Reshaping a minibinder against the UPF0246 protein DEA30_06785

A methionine at the start of a short helix marks this site on the UPF0246 protein DEA30_06785 from Mycoplasmatota. Nearby lie a histidine, some isoleucines and a scattering of lysines, and the starting design, a helical minibinder of 74 residues, lay across them. All structures and outcomes here were computed rather than measured, with a model's assessment of the interface standing in for binding.

The target sequence, possibly one domain of the protein: MKIILSPAKTFHPKITHSDDLPHFKREANHLMNMLKKVSPDAIQSSMKLSEKLLTDVIKMIHAYDQTSSKVIYTYHGQAFKSFDVNSLKESDLSFMQDHILILSGLYGVLKPNDGISLYRLEMQDQTLFNLYDYWKPKIGTYLKTYCKDEVIINLASEEYSKVIPSSIKMITLDFIEMIKGRQKRIAMHVKTMRGLCARYLIQNRITSIDDIKMITLNGYSYDSKRSTADLFVFTKEV

The starting binder: VEFDPEQRRLFREARQYVLEDLEEARENNGSVDPEDIRDVVREFVEDYVDEDDREIAEAFFAQLLAEMEALFLQ

The two are predicted to dock like this:
């Protein structure tokens, strides 16, 4: 079983050195070399950056490939905070390395121990070109080879997971809150649940679809009435 | 704009995350300026309020921004 996560836009300041190279390191280097040639004004307008964020992005571009930090420790977004890699046991970390994949606008797809530099390039950014068209065939081929017939659990956002070709079968996990019969999806709570669920799958060695349907976590449980064969909806009564 | 009980709960939660992020930024960089506050507030408003609820999103943003500016721009 493989588990797919979105990247984060924010990074932990501490460097956790890695000698592991991303599978698409060559492609990431090409994209970054192209970014180095884009004017700061064009970057600012296309990525819709404040003046201060632009300064940070330019620093990251010029510092590219000077450090290599394990991606699972480096991403600092809410899904990664709730995943809480620092509290996992060594046996959990070994299992995680073989079962988690992380999408990235710059690197395409990452394993947890792959070394990255800090960057700003979202899959939906048009700064260079359509990154979905660039990455879709490459990611599709990678997933067919690496995942083979394994079940793929999608815990990535739609903005990222739509880079994956429709020929790749996945089961998407969704998390909704029920308030007096009315459905509500709060993006922050969904991000939290993606991290907690990924953590739960790793810690409990969950590798079967039936076991996924049995998960109860943070007040969420499987809702068969709202679910389909490729979409598992978990509901929480608030 | 007046928040309903669920919106008030989400506002308090968002406020706590914004506060923690800005305090961390101040610890790491020594200071927090108006652009930092605006960027962090916008990020968390987007995570708590659907963009279709523009009136509520603008109210969250305006109130969080005012509270954080009062705390950090002294």
């Amino acid at each position: 079983m493989k588990i797919i996560l979105s990247p984060a836009k924010t990074f932990h300041p501490k460097i956790t050195h890695s000698d592991d190279l991303p599978h698409f390191k060559r492609e990431a280097n090409h994209l970054m070399n192209m970014l180095k040639k884009v004017s700061p004004d064009a970057i600012q307008s296309s990525m819709k950056l404040s003046e201060k964020l632009l300064t940070d992005v330019i620093k990251m571009i010029h510092a590219y490939d000077q450090t290599s930090s394990k991606v699972i420790y480096t991403y600092h977004g809410q899904a990664f905070k709730s995943f809480d890699v620092n509290s996992l046991k060594e046996s959990d970390l070994s299992f995680m390395q073989d079962h988690i994949l992380i999408l990235s606008g710059l690197y395409g797809v990452l394993k947890p121990n792959d070394g990255i530099s800090l960057y700003r390039l979202e899959m939906q950014d048009q700064t260079l070109f359509n990154l979905y068209d660039y990455w879709k065939p490459k990611i599709g081929t990678y997933l067919k080879t690496y995942c083979k017939d394994e079940v793929i659990i999608n815990l990535a956002s739609e903005e990222y997971s739509k880079v994956i070709p429709s020929s790749i079968k996945m089961i998407t996990l969704d998390f909704i809150e029920m308030i007096k019969g009315r459905q509500k999806r709060i993006a922050m709570h969904v991000k939290t649940m993606r991290g907690l669920c990924a953590r739960y799958l790793i810690q409990n060695r969950i590798t079967s679809i039936d076991d996924i349907k049995m998960i109860t976590l943070n007040g969420y449980s499987y809702d068969s009435k709202r679910s389909t064969a490729d979409l598992f909806v978990f509901t929480k009564e608030v | 704009v007046e928040f309903d009980p669920e919106q008030r709960r989400l506002f308090r939660e968002a406020r706590q995350y914004v506060l923690e992020d800005l305090e961390e930024a101040r610890e790491n960089n020594g200071s927090v300026d108006p652009e930092d506050i605006r960027d962090v507030v916008r990020e968390f408003v987007e995570d708590y309020v659907d963009e279709d609820d523009r009136e509520i999103a603008e109210a969250f943003f305006a109130q969080l921004l005012a509270e954080m500016e009062a705390l950090f721009l002294q």

That methionine was the target's M188, and the binder surrounded it with Y17 from helix 1 and F44, D47 and Y48 from helix 2. Helix 1 also reached the target's I179, I186 and H189, while acidic residues around the start of helix 2 met the target's S50 and K52. Each candidate was built on, and compared with, the best design so far, called the reference. Every change below is in the binder.

The first candidate was E43S+Y48V, both in helix 2. E43 had only grazed the target's T10, whereas Y48 had rested against I186 and M188. The pair underperformed badly in silico. S43 found no lasting partner, and V48 hardly reached either hydrophobic residue. Valine was probably too short to cover that surface, though the serine may have shared the blame.

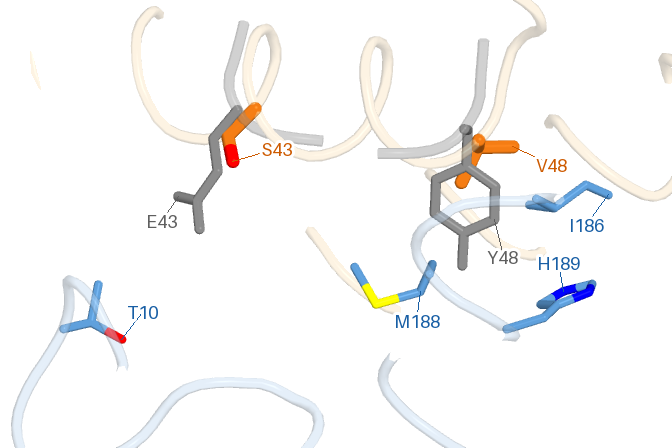
Y48V and E43S near the target's T10, I186, M188 and H189, with old side chains in gray, new ones in orange and target residues in blue. Here and below, any dashes link polar atoms that lie close in one sampled model; the text goes by what most predictions agree on, which may be fewer bonds.

L10F+F44R altered a leucine in helix 1 that leaned on the target's I186 and a phenylalanine in helix 2 that leaned on M188. The calculation strongly disfavored it. Both new side chains kept those partners, but R44 brought its positive charge close to the target's K81. Repulsion was a plausible cause, although the bulkier F10 could not be cleared.

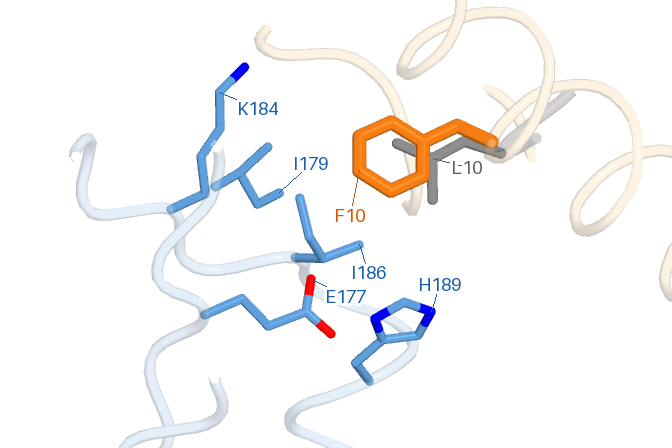
L10F among the target's E177, I179, K184, I186 and H189.

E13Q came next, on its own, at the helix 1 glutamate that hydrogen-bonded to the target's H189. It was far inferior by the score, and the model could no longer place the binder with confidence. Glutamine has nearly the shape of glutamate without the charge, which suggested that the carboxylate itself mattered beside this histidine.

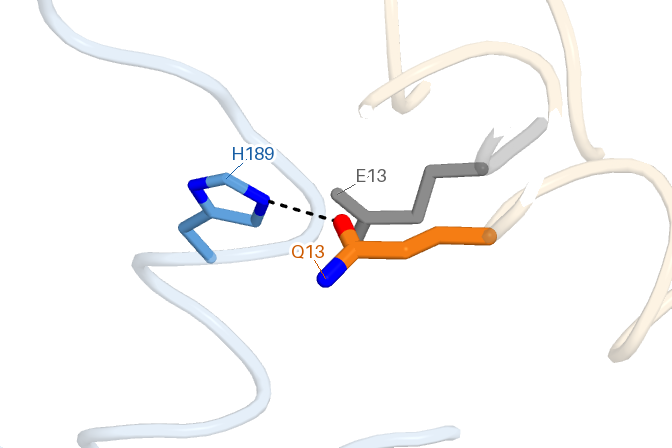
E13Q beside the target's H189.

Y48F removed just the hydroxyl from the ring lying on the target's I186 and M188. This candidate outperformed the starting design in silico and became the reference. F48 kept the same partners, so the contacts alone did not explain the gain. Taken with the valine result, it suggested that this greasy patch suited a full aromatic ring and had little use for a polar tip.

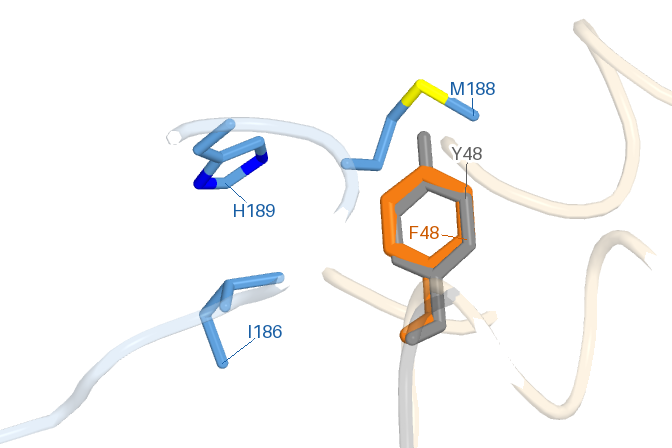
Y48F with the target's I186, M188 and H189.

In E13Y, an aromatic ring replaced the glutamate that both lay against and hydrogen-bonded to the target's H189. The candidate was heavily disfavored by the calculation, and no reliable binding arrangement emerged. Tyrosine can stack on histidine, but like glutamine it lacks the negative charge, the simplest explanation for both results.

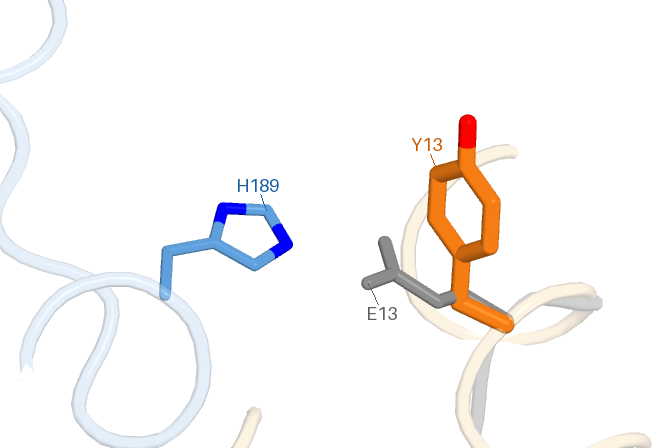
E13Y near the target's H189, with the variant overlaid on the earlier design's pose.

E6V lay near the start of helix 1, where the glutamate touched the target's I179 and formed a salt bridge with R182. By the score it was about level with the reference, which stayed. Valine held on to I179 but gave up the bridge. Elsewhere, the binder's D53 paired with the target's K184 and F48 slipped off I186. The R182 bridge seemed dispensable, or at least easily offset.

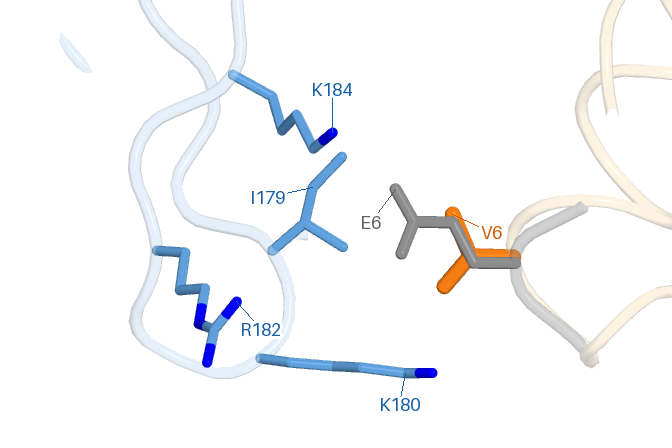
E6V with the target's I179, K180, R182 and K184.

R9S+E13Q+N28Y spanned helix 1. R9 had brushed the target's E177, H189 and V238, E13 had held H189, and N28 had just reached P13. The combination underperformed by a wide margin in silico. S9 made no persistent contact, Y28 settled on P13, and Q13 did hydrogen-bond to H189 this time. Since E13Q had been costly alone, it was the likeliest cause, and a neutral hydrogen bond appeared to be a poor substitute for a charged one.

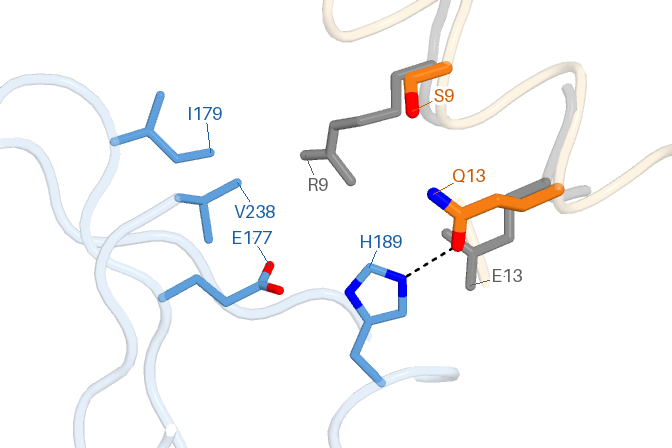
E13Q and R9S near the target's E177, I179, H189 and V238.

E6K+E13Y+F44M replaced the binder residues that met I179 and R182, H189, and M188, respectively. The result was far inferior by the score, with a placement too uncertain for contacts to be read. E13Y had done the same unaided, so little could be learned about the lysine or the methionine.

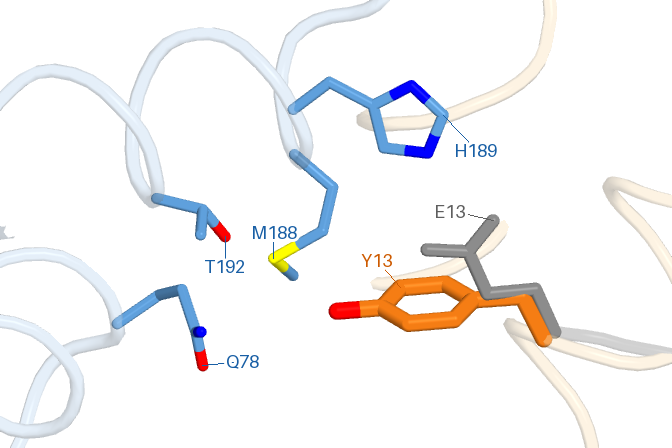
E13Y among the target's Q78, M188, H189 and T192, with the variant overlaid on the earlier design's pose.

E6F+N28W put an aromatic residue at each end of helix 1. The glutamate had engaged the target's I179 and R182, and the asparagine had skimmed P13. The calculation favored this candidate, and it replaced the reference, carrying Y48F along. F6 spread over I179, I186 and V238, while W28 lay against H12, P13 and H76. The binder's E24 also gained a salt bridge with the target's K81. Both rings plausibly buried surface that smaller side chains had left open, but their shares of the gain could not be separated.

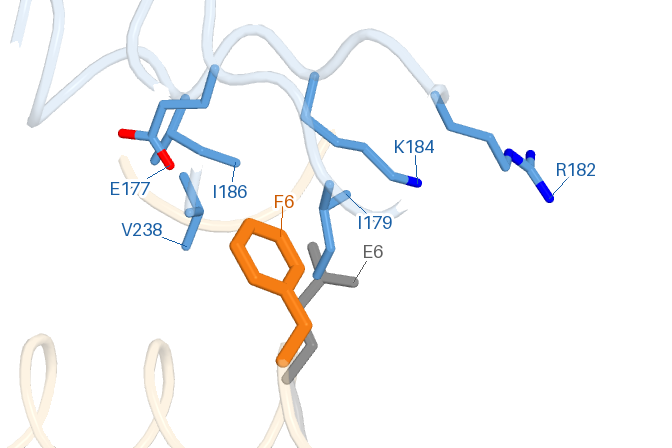
E6F with the target's E177, I179, R182, K184, I186 and V238.

The next candidate was L10G+E24M+E35R. L10 had covered the target's I186, and E24, in helix 1, had a hydrogen bond to H76 besides its bridge to K81. E35, in helix 2, had lain along S50 and K52, hydrogen-bonding to S50 and to the backbone of E51 and K52. In silico the candidate underperformed severely. G10 lost hold of the target, M24 lay on H12, P13 and H76 while W28 left H76, and R35 merely leaned on K52. Each change offered a possible cause: glycine removed packing and tends to weaken helices, methionine may have crowded the tryptophan, and arginine set a positive charge beside a lysine.

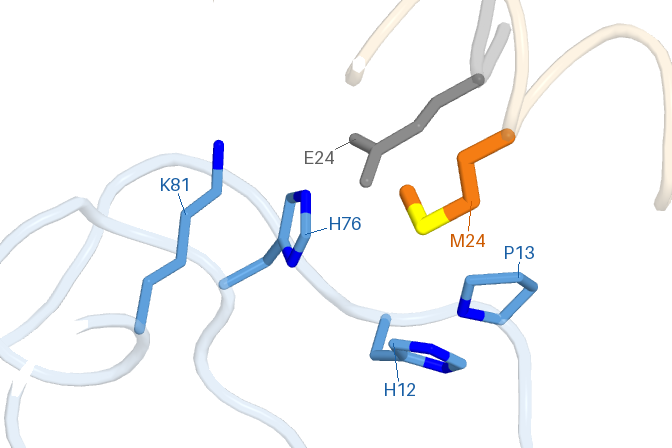
E24M with the target's H12, P13, H76 and K81.

E24K+E35V changed the same glutamates, one bonded to the target's H76 and K81, the other to S50 and the neighboring backbone. It was inferior by the score. K24 had no stable partner, V35 only brushed K52, and W28 came away from H12 and H76. Neither replacement could accept a hydrogen bond through its side chain, and E24 may also have helped to seat the tryptophan.

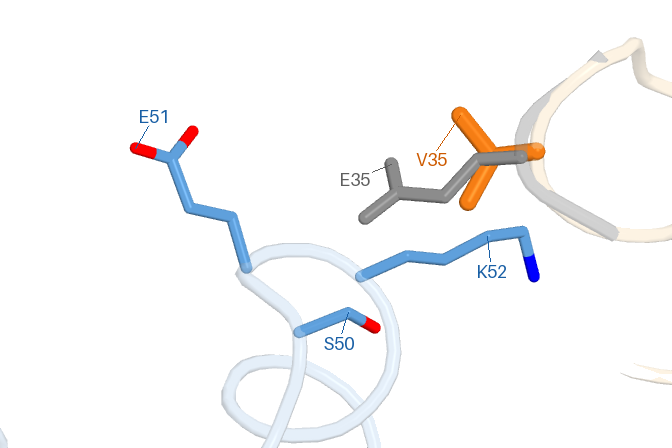
E35V beside the target's S50, E51 and K52.

In F6H+E23Q+F44L, the old F6 had covered the target's I179, I186 and V238, E23 in helix 1 had no regular contact, and F44 had rested on M188. The calculation neither favored nor disfavored the candidate, and the reference was kept. H6 retained only I179, Q23 stayed clear, and L44 scarcely met M188. That so much packing could go without a net cost suggested some latitude at positions 6 and 44.

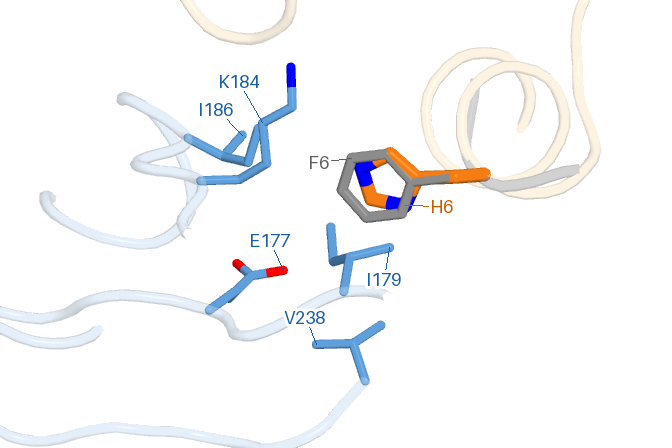
F6H with the target's E177, I179, K184, I186 and V238.

D21R+E23Q+D39R removed three acidic side chains. D21, in helix 1, had by now only a faint contact with the target's K81, E23 had none to speak of, and D39, in helix 2, hydrogen-bonded to S50. The candidate was superior by the score, and all three changes passed into the new reference. R39 lay against the target's L53, R21 grazed T10, and Q23 remained free. E24 settled closer on H76, while E35 lost its bond to the K52 backbone. The long aliphatic stem of arginine may have suited L53, or trimming the binder's considerable negative charge may have helped, but no change was isolated.

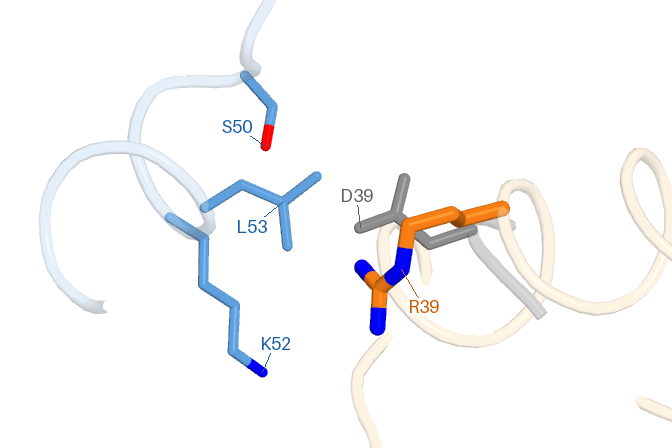
D39R with the target's S50, K52 and L53.

F44L+R54P changed the ring on the target's M188 and a helix 3 arginine with no settled target contact. It performed on a par with the reference in silico and was not kept. L44 again made only glancing contact with M188, and P54 made none that lasted. Leucine thus seemed tolerable at 44, perhaps because Y17 and F48 still covered the methionine.

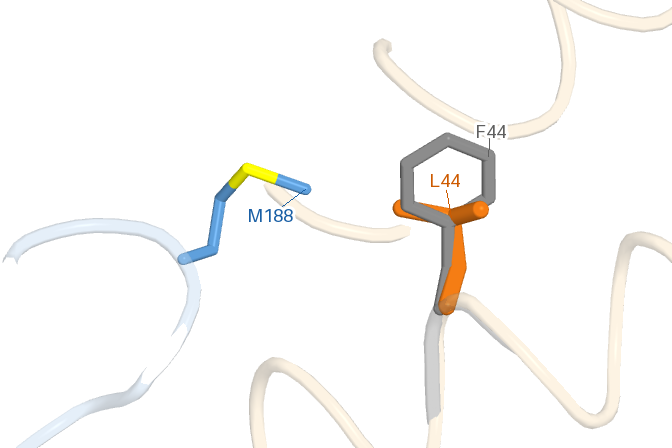
F44L beside the target's M188.

F6H+R21L+D53E altered the ring on the target's I179, I186 and V238, the arginine grazing T10, and a loop aspartate just within reach of K184. The calculation disfavored it by a large margin. H6 again kept only I179 and L21 lost touch with the target. E53 gained a salt bridge to K184, while the binder's D33 lost its bridge to K52. Because F6H had been tolerated in other company, suspicion fell on the other changes or the combination, but the contacts did not account for so large a drop.

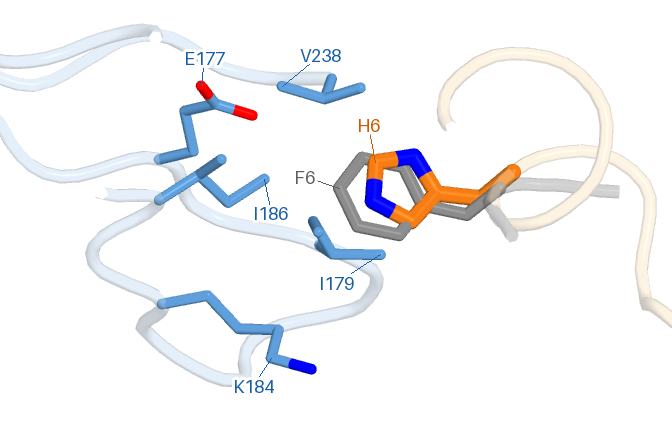
F6H among the target's E177, I179, K184, I186 and V238.

F6I+L10E replaced neighbors on one face of helix 1, which together covered the target's I179, I186 and V238. This pair was markedly inferior by the score. I6 reached only I179. E10 stayed on I186 and bridged to K184, and the binder's Y17 lost a hydrogen bond to the target's Q78. As smaller residues had been tolerated at 6, the likelier problem was a carboxylate placed against a hydrophobic surface, a cost the new bridge apparently did not repay.

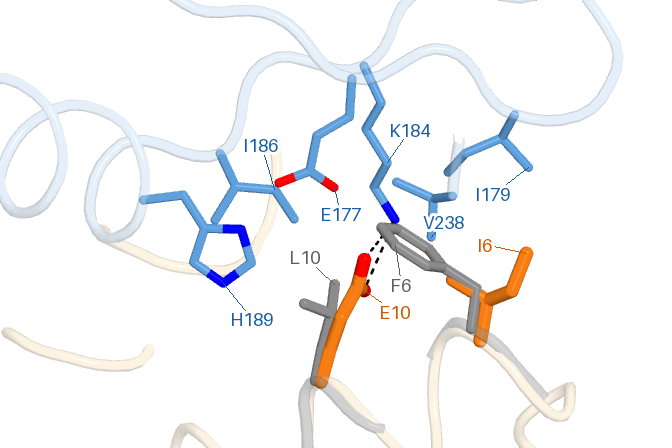
F6I and L10E with the target's E177, I179, K184, I186, H189 and V238.

Y17F+W28R changed two aromatics in helix 1. Y17 had lain on the target's Q78 and M188 and hydrogen-bonded to Q78, and W28 had covered H12, P13 and H76. The candidate underperformed the reference in silico. F17 kept its packing without the hydrogen bond, R28 found no steady hold, and E24 let go of H76. Loss of the tryptophan patch, the hydroxyl or both could have been responsible.

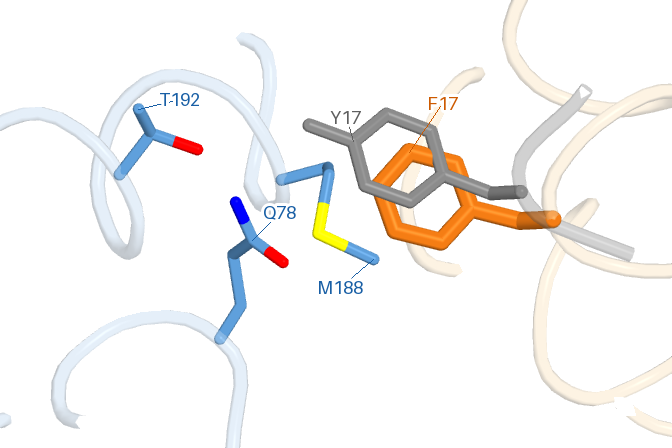
Y17F with the target's Q78, M188 and T192.

The best design overall was therefore E6F+D21R+E23Q+N28W+D39R+Y48F. It was far superior to the starting design by the score, and its interface was predicted with confidence.

Its sequence: VEFDPFQRRLFREARQYVLERLQEAREWNGSVDPEDIRRVVREFVEDFVDEDDREIAEAFFAQLLAEMEALFLQ

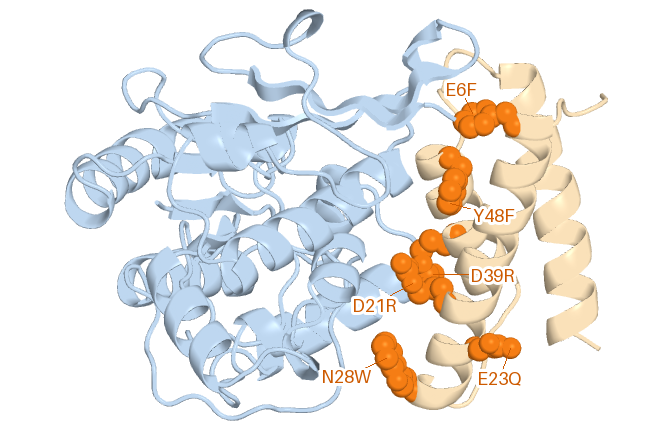
The whole final complex, with the target in pale blue, the binder in pale orange and side chains that differ from the start as orange spheres.

For this target, the predictions favored a hydrophobic center held by well-placed polar groups. The firmest evidence, from single changes, was for glutamate at binder position 13 against the target's H189 and for phenylalanine over tyrosine at 48 on M188. Around M188, the favored design also kept Y17, bonded to Q78, a hydrophobic residue at 44, and D47, which was never varied and which bridged to K191 and paired its backbone with that of A187 and M188.

Evidence from combined changes pointed to leucine at 10 on I186, tryptophan at 28 with glutamate at 24 on the H12, P13 and H76 patch, and glutamate at 35 on S50, alongside the unchanged D33 and D36 at K52. Phenylalanine at 6 and arginines at 21 and 39 belonged to favored combinations, though position 6 was fairly forgiving. The predictions argued against removing the charge at 13 and, less directly, against shrinking 48, putting glycine or a charge at 10, and placing positive side chains next to the target's K52 or K81.